Interviewer: The target is a DUF3870 domain-containing protein from Clostridia.

Target sequence: MKYTTNTTYIVGNSKSQQNNPITHVYGAFFIAFVIDNDTEEIIDVECNSILPLTNDFIKTIFIGKSIRYDFDHLKAEVEKRYLGSSQKAILVAFKDAQKKYTDVKSGKDIQL

Starting binder: GIEEKFTLKGDLIILEKYDENEYLAIFGPEKIGWNLFKEFLSRNGFSEKDLEIYEADTDVHLFISPELANIMRAFIKELKEKYEHDQ

Predicted complex (target, then binder):
Amino acid sequence: MKYTTNTTYIVGNSKSQQNNPITHVYGAFFIAFVIDNDTEEIIDVECNSILPLTNDFIKTIFIGKSIRYDFDHLKAEVEKRYLGSSQKAILVAFKDAQKKYTDVKSGKDIQL
Amino acid sequence: GIEEKFTLKGDLIILEKYDENEYLAIFGPEKIGWNLFKEFLSRNGFSEKDLEIYEADTDVHLFISPELANIMRAFIKELKEKYEHDQ
Repeated sequence: MKYTTNTTYIVGNSKSQQNNPITHVYGAFFIAFVIDNDTEEIIDVECNSILPLTNDFIKTIFIGKSIRYDFDHLKAEVEKRYLGSSQKAILVAFKDAQKKYTDVKSGKDIQL
Repeated sequence: GIEEKFTLKGDLIILEKYDENEYLAIFGPEKIGWNLFKEFLSRNGFSEKDLEIYEADTDVHLFISPELANIMRAFIKELKEKYEHDQ
């Protein structure tokens, strides 16, 4: 069994608008995170890129980082190493997942 | 860090510095502040075309210039005067 029952699956979403002045219209972007419930570390990650290379690459940035505490570290790595048009979308999707995760752990309702 | 934070009818409105020359504006999921901000932009000669917009499930994120951050500050000031006075 790849993931134990002591893990949580959280999806962060980021949809860019048609009126983005820099690029073409973006569709919905999302990243799924598998979180260890004890450590709160990301143990797996995948986004909706059709390129396996992109998913292999973002694993090198996100795996081992805390869904709760590591936004600043992740921002620095993504800005330095992920030089694609979805750079900000990745960071917004992470913040979305982080908010959902912290809300669930504090007993709040979340939007799926 | 967070520079401005305001709650409007239970919905969060945040302005924070993102990088040296870029700010992040965040509006809560009820989009109350977001819809009012769009109207405020229009009154000040801007439109959604001037914004880099990312809609998440939990909020709306805008990446904005220092000029638009000043507009956002004026917007928050107007909201505080209008709604905090009524309390």

Designer: All structures here, and all verdicts on whether a mutation helps binding, are computed rather than measured.

Interviewer: The first mutant changes the binder's Glu52 to Trp, Ala56 to His, Thr58 to Tyr and His61 to Glu. How does it fare?

Designer: It is far inferior to the start by the score. Originally, Glu52 forms a salt bridge with target Lys88, Ala56 and Thr58 meet target Asp96, and His61 rests on target Val92 and Lys95. The mutant cannot be placed reliably. Bulkier side chains may crowd this surface, but no single mutation can be blamed.

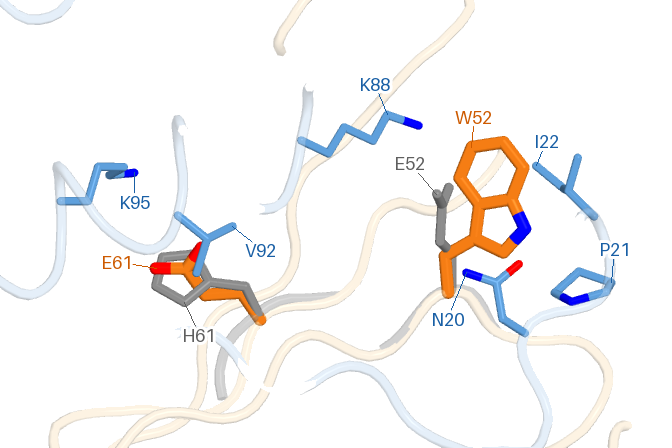
Glu52 to Trp and His61 to Glu, overlaid on the starting pose near target Lys88, Val92 and Lys95, with old side chains gray, new ones orange and target residues blue. Throughout, dashed lines are the polar contacts of just the one model drawn; the description keeps to bonds found in a majority of the models.

Interviewer: What about Glu22 to Trp, Glu48 to Asn, Tyr54 to Ala and Phe63 to Asp?

Designer: That mutant is far less likely to bind, by the model, and has no dependable placement. It gives up Glu22's salt bridge to target Lys88 and both rings, Tyr54 and Phe63, that cover target Lys88 and Val92. Losing that cover is a plausible cause, though the mutations are not separated.

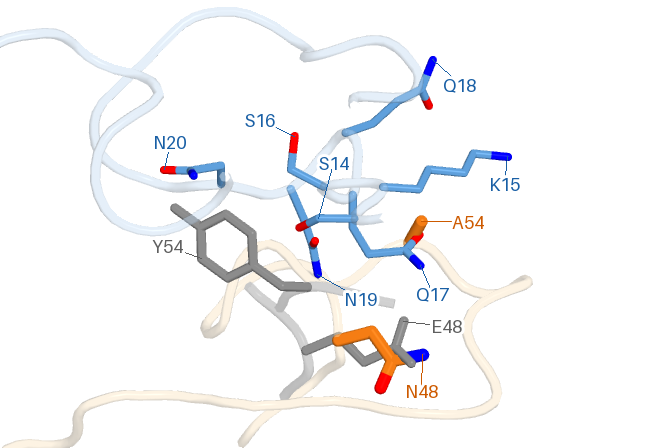
Tyr54 to Ala and Glu48 to Asn, overlaid on the starting pose beside target Ser14 through Asn20.

Interviewer: And Tyr18 to Phe, in the binder's second strand?

Designer: The score is about level, so the start stays. Phe keeps the packing and backbone hydrogen bond with target Lys75. The hydroxyl's bond to target Glu79 disappears, apparently at little cost.

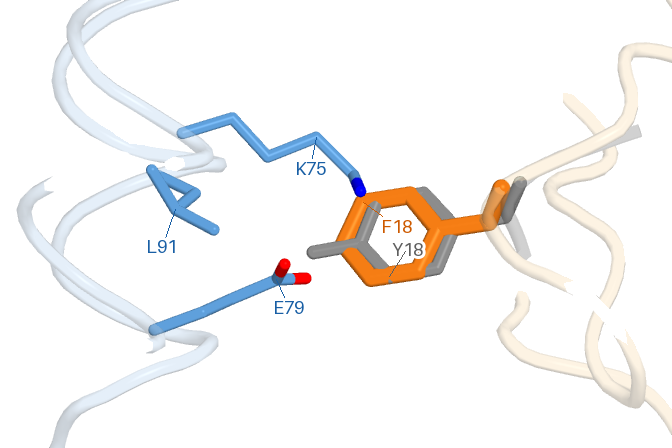
Tyr18 to Phe beside target Lys75, Glu79 and Leu91.

Interviewer: What does Glu16 to Tyr do on that strand?

Designer: It is inferior by the score. Glu16 pairs with the positive charge of target Lys95, whereas Tyr finds no lasting partner. Binder Tyr18 also loses its hydrogen bonds to target Lys75 and Glu79. A new salt bridge from binder Glu22 to that Lys75 seems not to compensate.

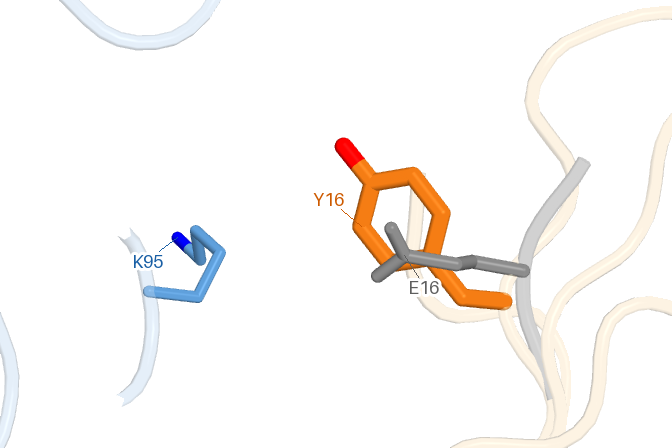
Glu16 to Tyr beside target Lys95.

Interviewer: How about Ala56 to Asp, in the fourth strand?

Designer: By the model, binding is far less likely. The small Ala sits against target Asp96, and with Asp there no trustworthy complex emerges. A larger, negative side chain probably both crowds and repels that aspartate.

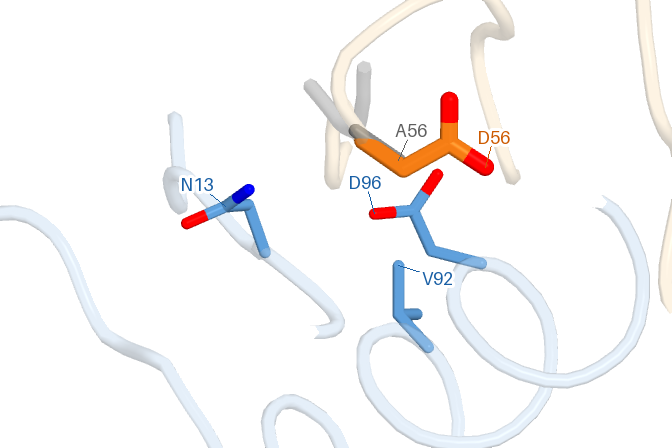
Ala56 to Asp with target Asn13, Val92 and Asp96.

Interviewer: And His61 to Tyr, in the fifth strand?

Designer: It is superior by the score and becomes the best design so far. Both rings lie against Val92 and Lys95 on a target helix, but the larger Tyr may cover their hydrocarbon better. Binder Asp59 also gains a salt bridge to target Lys99.

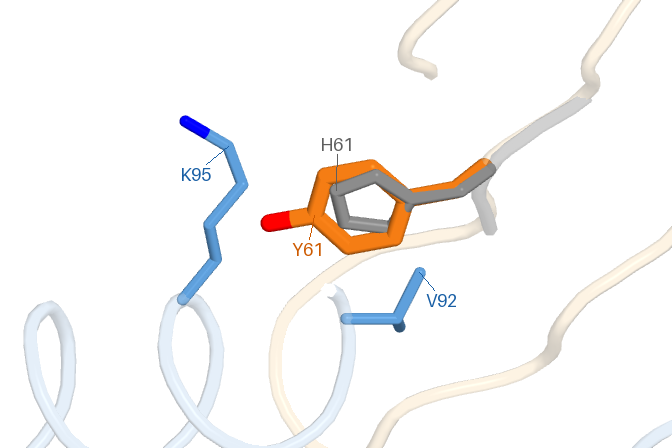
His61 to Tyr beside target Val92 and Lys95.

Interviewer: With Tyr61 in place, what comes of Asp11 to Glu?

Designer: The mutant is more likely to bind, by the model, so Glu11 is carried forward. Neither residue at this second-strand position touches the target consistently, so the contacts do not explain the gain.

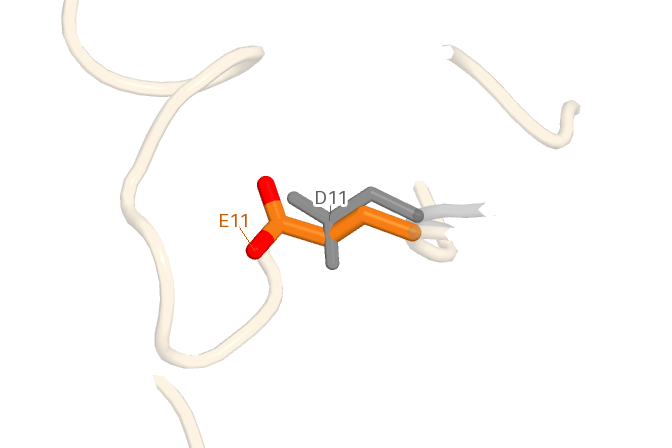
Asp11 to Glu, with no target residue near enough to draw.

Interviewer: What does Tyr18 to Phe do in this background?

Designer: It roughly ties with the best design so far and is not kept. Again the contacts with target Lys75 survive while the hydrogen bond to target Glu79 goes.

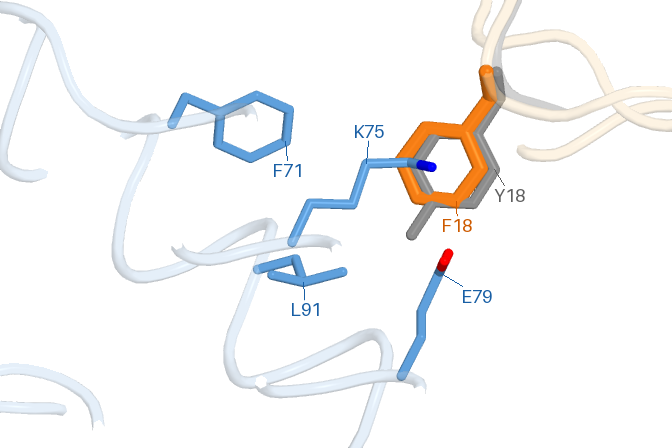
Tyr18 to Phe with target Phe71, Lys75, Glu79 and Leu91.

Interviewer: Suppose Tyr18 to Phe comes with Leu12 to Glu, Asp59 to Gly and Leu62 to Ala?

Designer: That combination is superior by the score, and all four are carried forward. Unlike Leu, Glu12 forms a salt bridge with target Lys99, which Asp59 was by now only grazing. Phe18 adds packing against target Leu91, while Gly59 and Ala62 make no regular contact. Phe18 alone is neutral, so the others probably matter, but their shares are unknown.

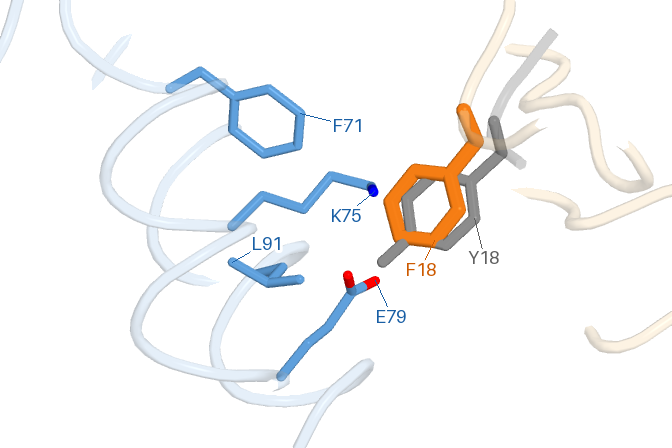
Tyr18 to Phe near target Phe71, Lys75, Glu79 and Leu91.

Interviewer: What about Asp19 to Glu, Ile32 to Leu, Leu51 to Ile and Tyr61 to Phe?

Designer: Binding is about as likely, by the model, and none is adopted. Glu19 gains a salt bridge to target Lys75 but remains near the negative target Glu79. Position 51 loses a backbone hydrogen bond to target Gln18, and position 32 stays out of contact. Phe61 packs as Tyr did, suggesting that the ring matters more than its hydroxyl.

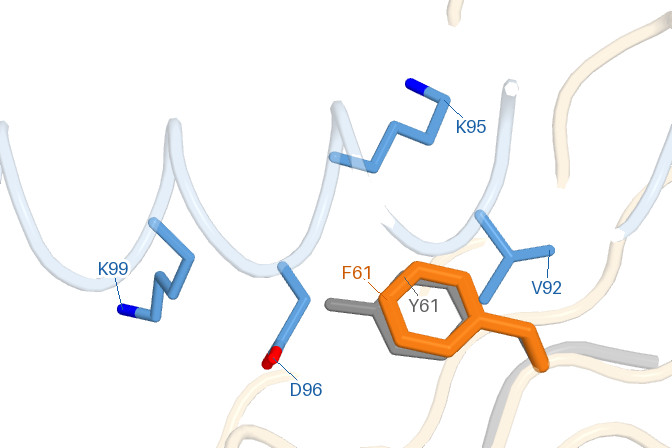
Tyr61 to Phe with target Val92, Lys95, Asp96 and Lys99.

Interviewer: And changing Phe18 back to Tyr?

Designer: The score hardly moves, so Phe stays. Tyr keeps the contacts with target Lys75 but not with target Leu91, so that extra packing appears dispensable.

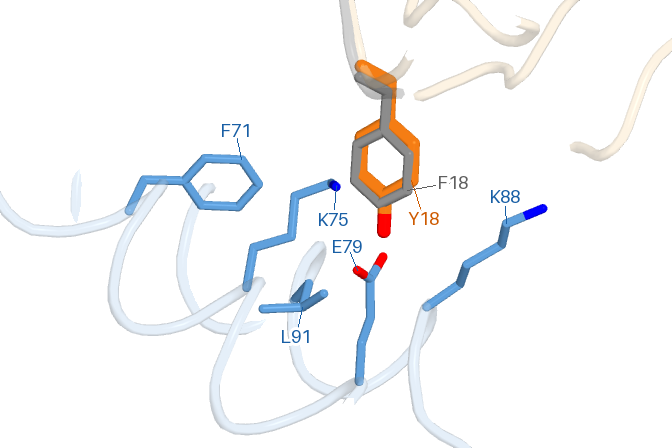
Phe18 to Tyr with target Lys75, Glu79 and Leu91.

Interviewer: What happens with Asp57 to Ala, in the loop after the fourth strand?

Designer: It is comparable by the score, and Asp stays. Ala loses the salt bridge to target Lys100 and the side-chain hydrogen bond to target Asn13, but keeps backbone bonds to target Asn13 and Asp96. Removing a negative charge beside that aspartate may offset the losses.

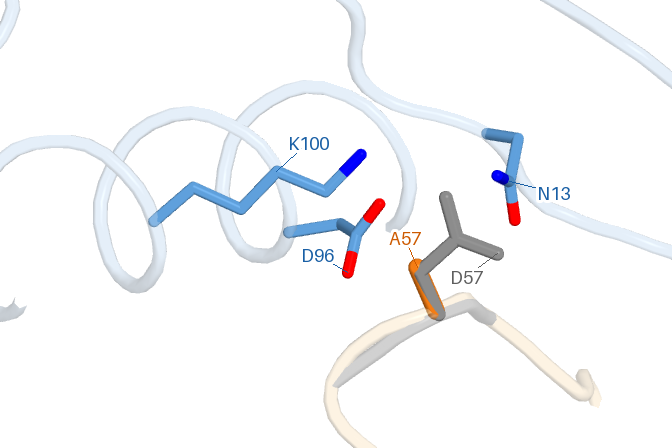
Asp57 to Ala with target Asn13, Asp96 and Lys100.

Interviewer: How do Asp19 to Tyr, Glu22 to Ala, Asp57 to Glu and Tyr61 to Arg fare together?

Designer: They are far inferior by the score. Tyr19 gains contacts, including a hydrogen bond to target Gln87, and Glu57 keeps most of what Asp had. However, Ala22 loses the salt bridge to target Lys88, and Arg61 touches target Val92 but no longer Lys95. Removing an acid and adding a base may suit this lysine-rich face poorly, though neither is tested alone.

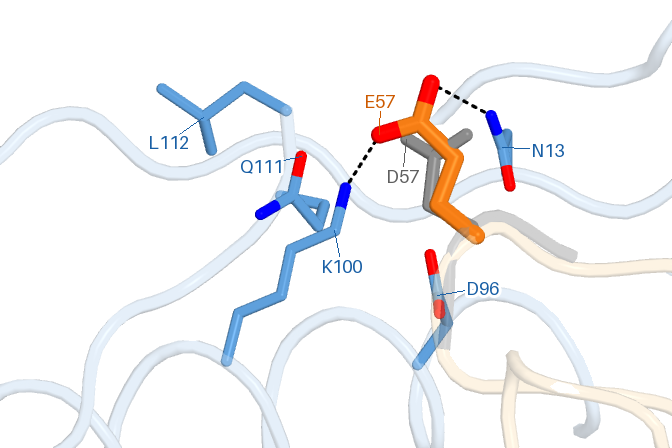
Asp57 to Glu with target Asn13, Asp96 and Lys100.

Interviewer: And Glu30 to Leu, in a binder loop?

Designer: By the model, it is about equally likely to bind, and it is not kept. Glu30 only brushes target Gln111 and Leu makes no stable contact, so little seems at stake.

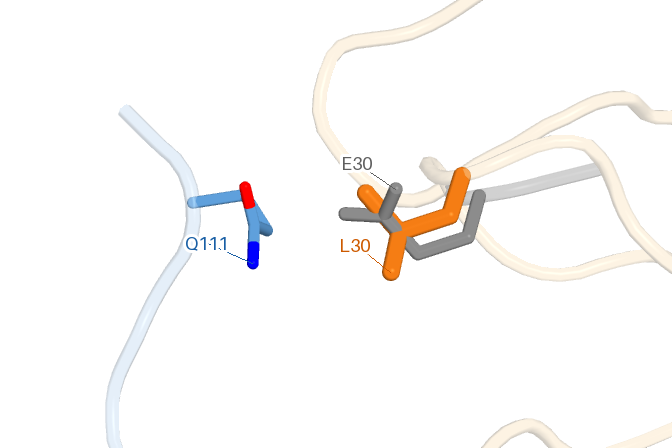
Glu30 to Leu near target Gln111.

Interviewer: What about Ile53 to Ala, in the fourth strand?

Designer: It scores much the same, and Ile remains. Ala still lies against target Gln17 and keeps their backbone-to-backbone hydrogen bond, which needs no large side chain. Binder Glu52 stops packing against target Lys88 without evident cost.

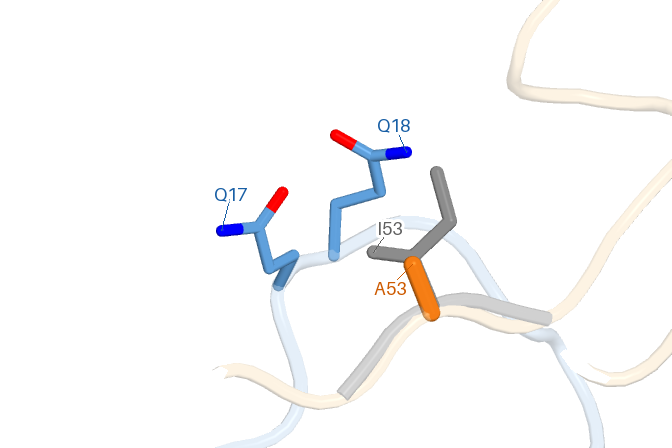
Ile53 to Ala beside target Gln17 and Gln18.

Interviewer: How does Asp57 to Asn compare?

Designer: It is about even by the score and is not adopted. Asn retains the hydrogen bonds, dropping both the salt bridge to target Lys100 and the like charge beside target Asp96. As with Ala, those effects may cancel.

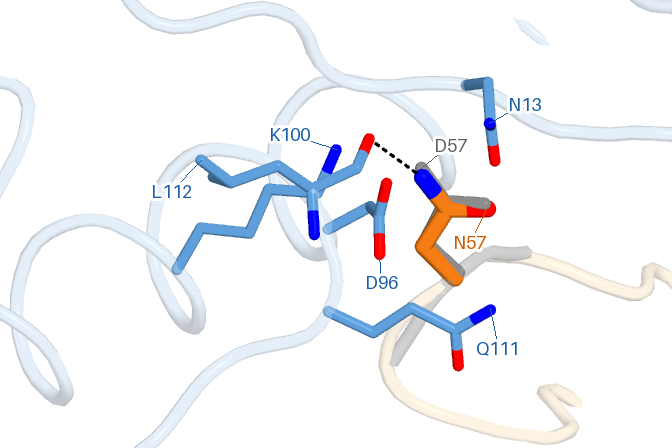
Asp57 to Asn with target Asn13, Asp96 and Lys100.

Interviewer: And Lys5 to Ile, Glu12 to Asp, Ile26 to Thr and Glu30 to Leu?

Designer: The modelled chance of binding is essentially unchanged, so the best design so far stands. Positions 5, 26 and 30 have little or no target contact. The shorter Asp12 loses the salt bridge to target Lys99, which cautions against crediting that bridge for the earlier gain.

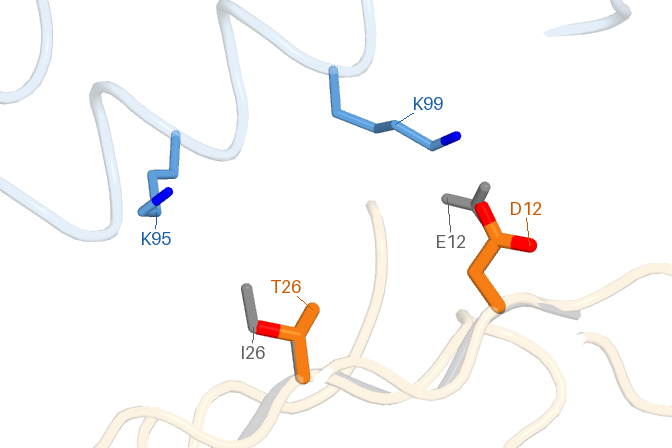
Glu12 to Asp and Ile26 to Thr with target Lys95 and Lys99.

Interviewer: Which design is best overall?

Designer: The one carrying Asp11 to Glu, Leu12 to Glu, Tyr18 to Phe, Asp59 to Gly, His61 to Tyr and Leu62 to Ala. It is far superior to the start by the score, and its interface is predicted with confidence.

Its sequence: GIEEKFTLKGEEIILEKFDENEYLAIFGPEKIGWNLFKEFLSRNGFSEKDLEIYEADTGVYAFISPELANIMRAFIKELKEKYEHDQ

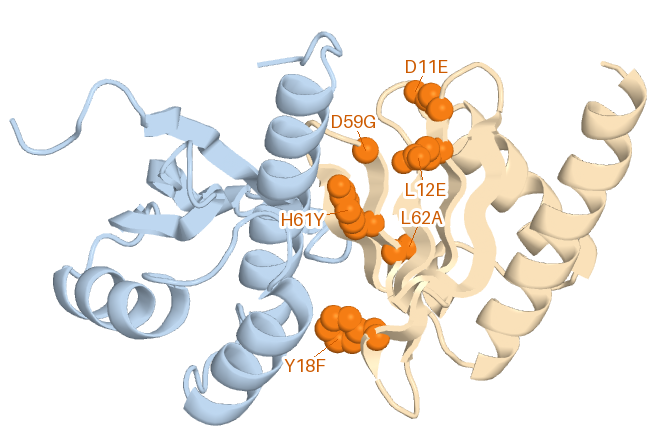
The whole final complex, with the target pale blue, the binder pale orange and side chains that differ from the start as orange spheres.

Interviewer: What does this target want from a binder?

Designer: The predictions favor a strand that pairs through its backbone, at binder positions 53 and 55, with target Gln17 and Lys15. Beside it, they favor aromatic rings at 54, 61 and 63 over target Val92 and the neighboring lysines. Tyr outranks His at 61, and Phe appears acceptable; support for 54 and 63 comes only from contacts and a combined mutant.

They also favor acids facing the lysines, most clearly binder Glu16 with target Lys95, and probably Glu22 and Glu52 with target Lys88. Binder position 56 is best left small against target Asp96, with Thr58 hydrogen bonding nearby. Position 18 accepts Tyr or Phe, and 30, 53 and 57 tolerate the single mutations tried. The predictions argue against an acid at 56 or losing the one at 16 and, less certainly, against stripping the central rings or putting a charge at 61.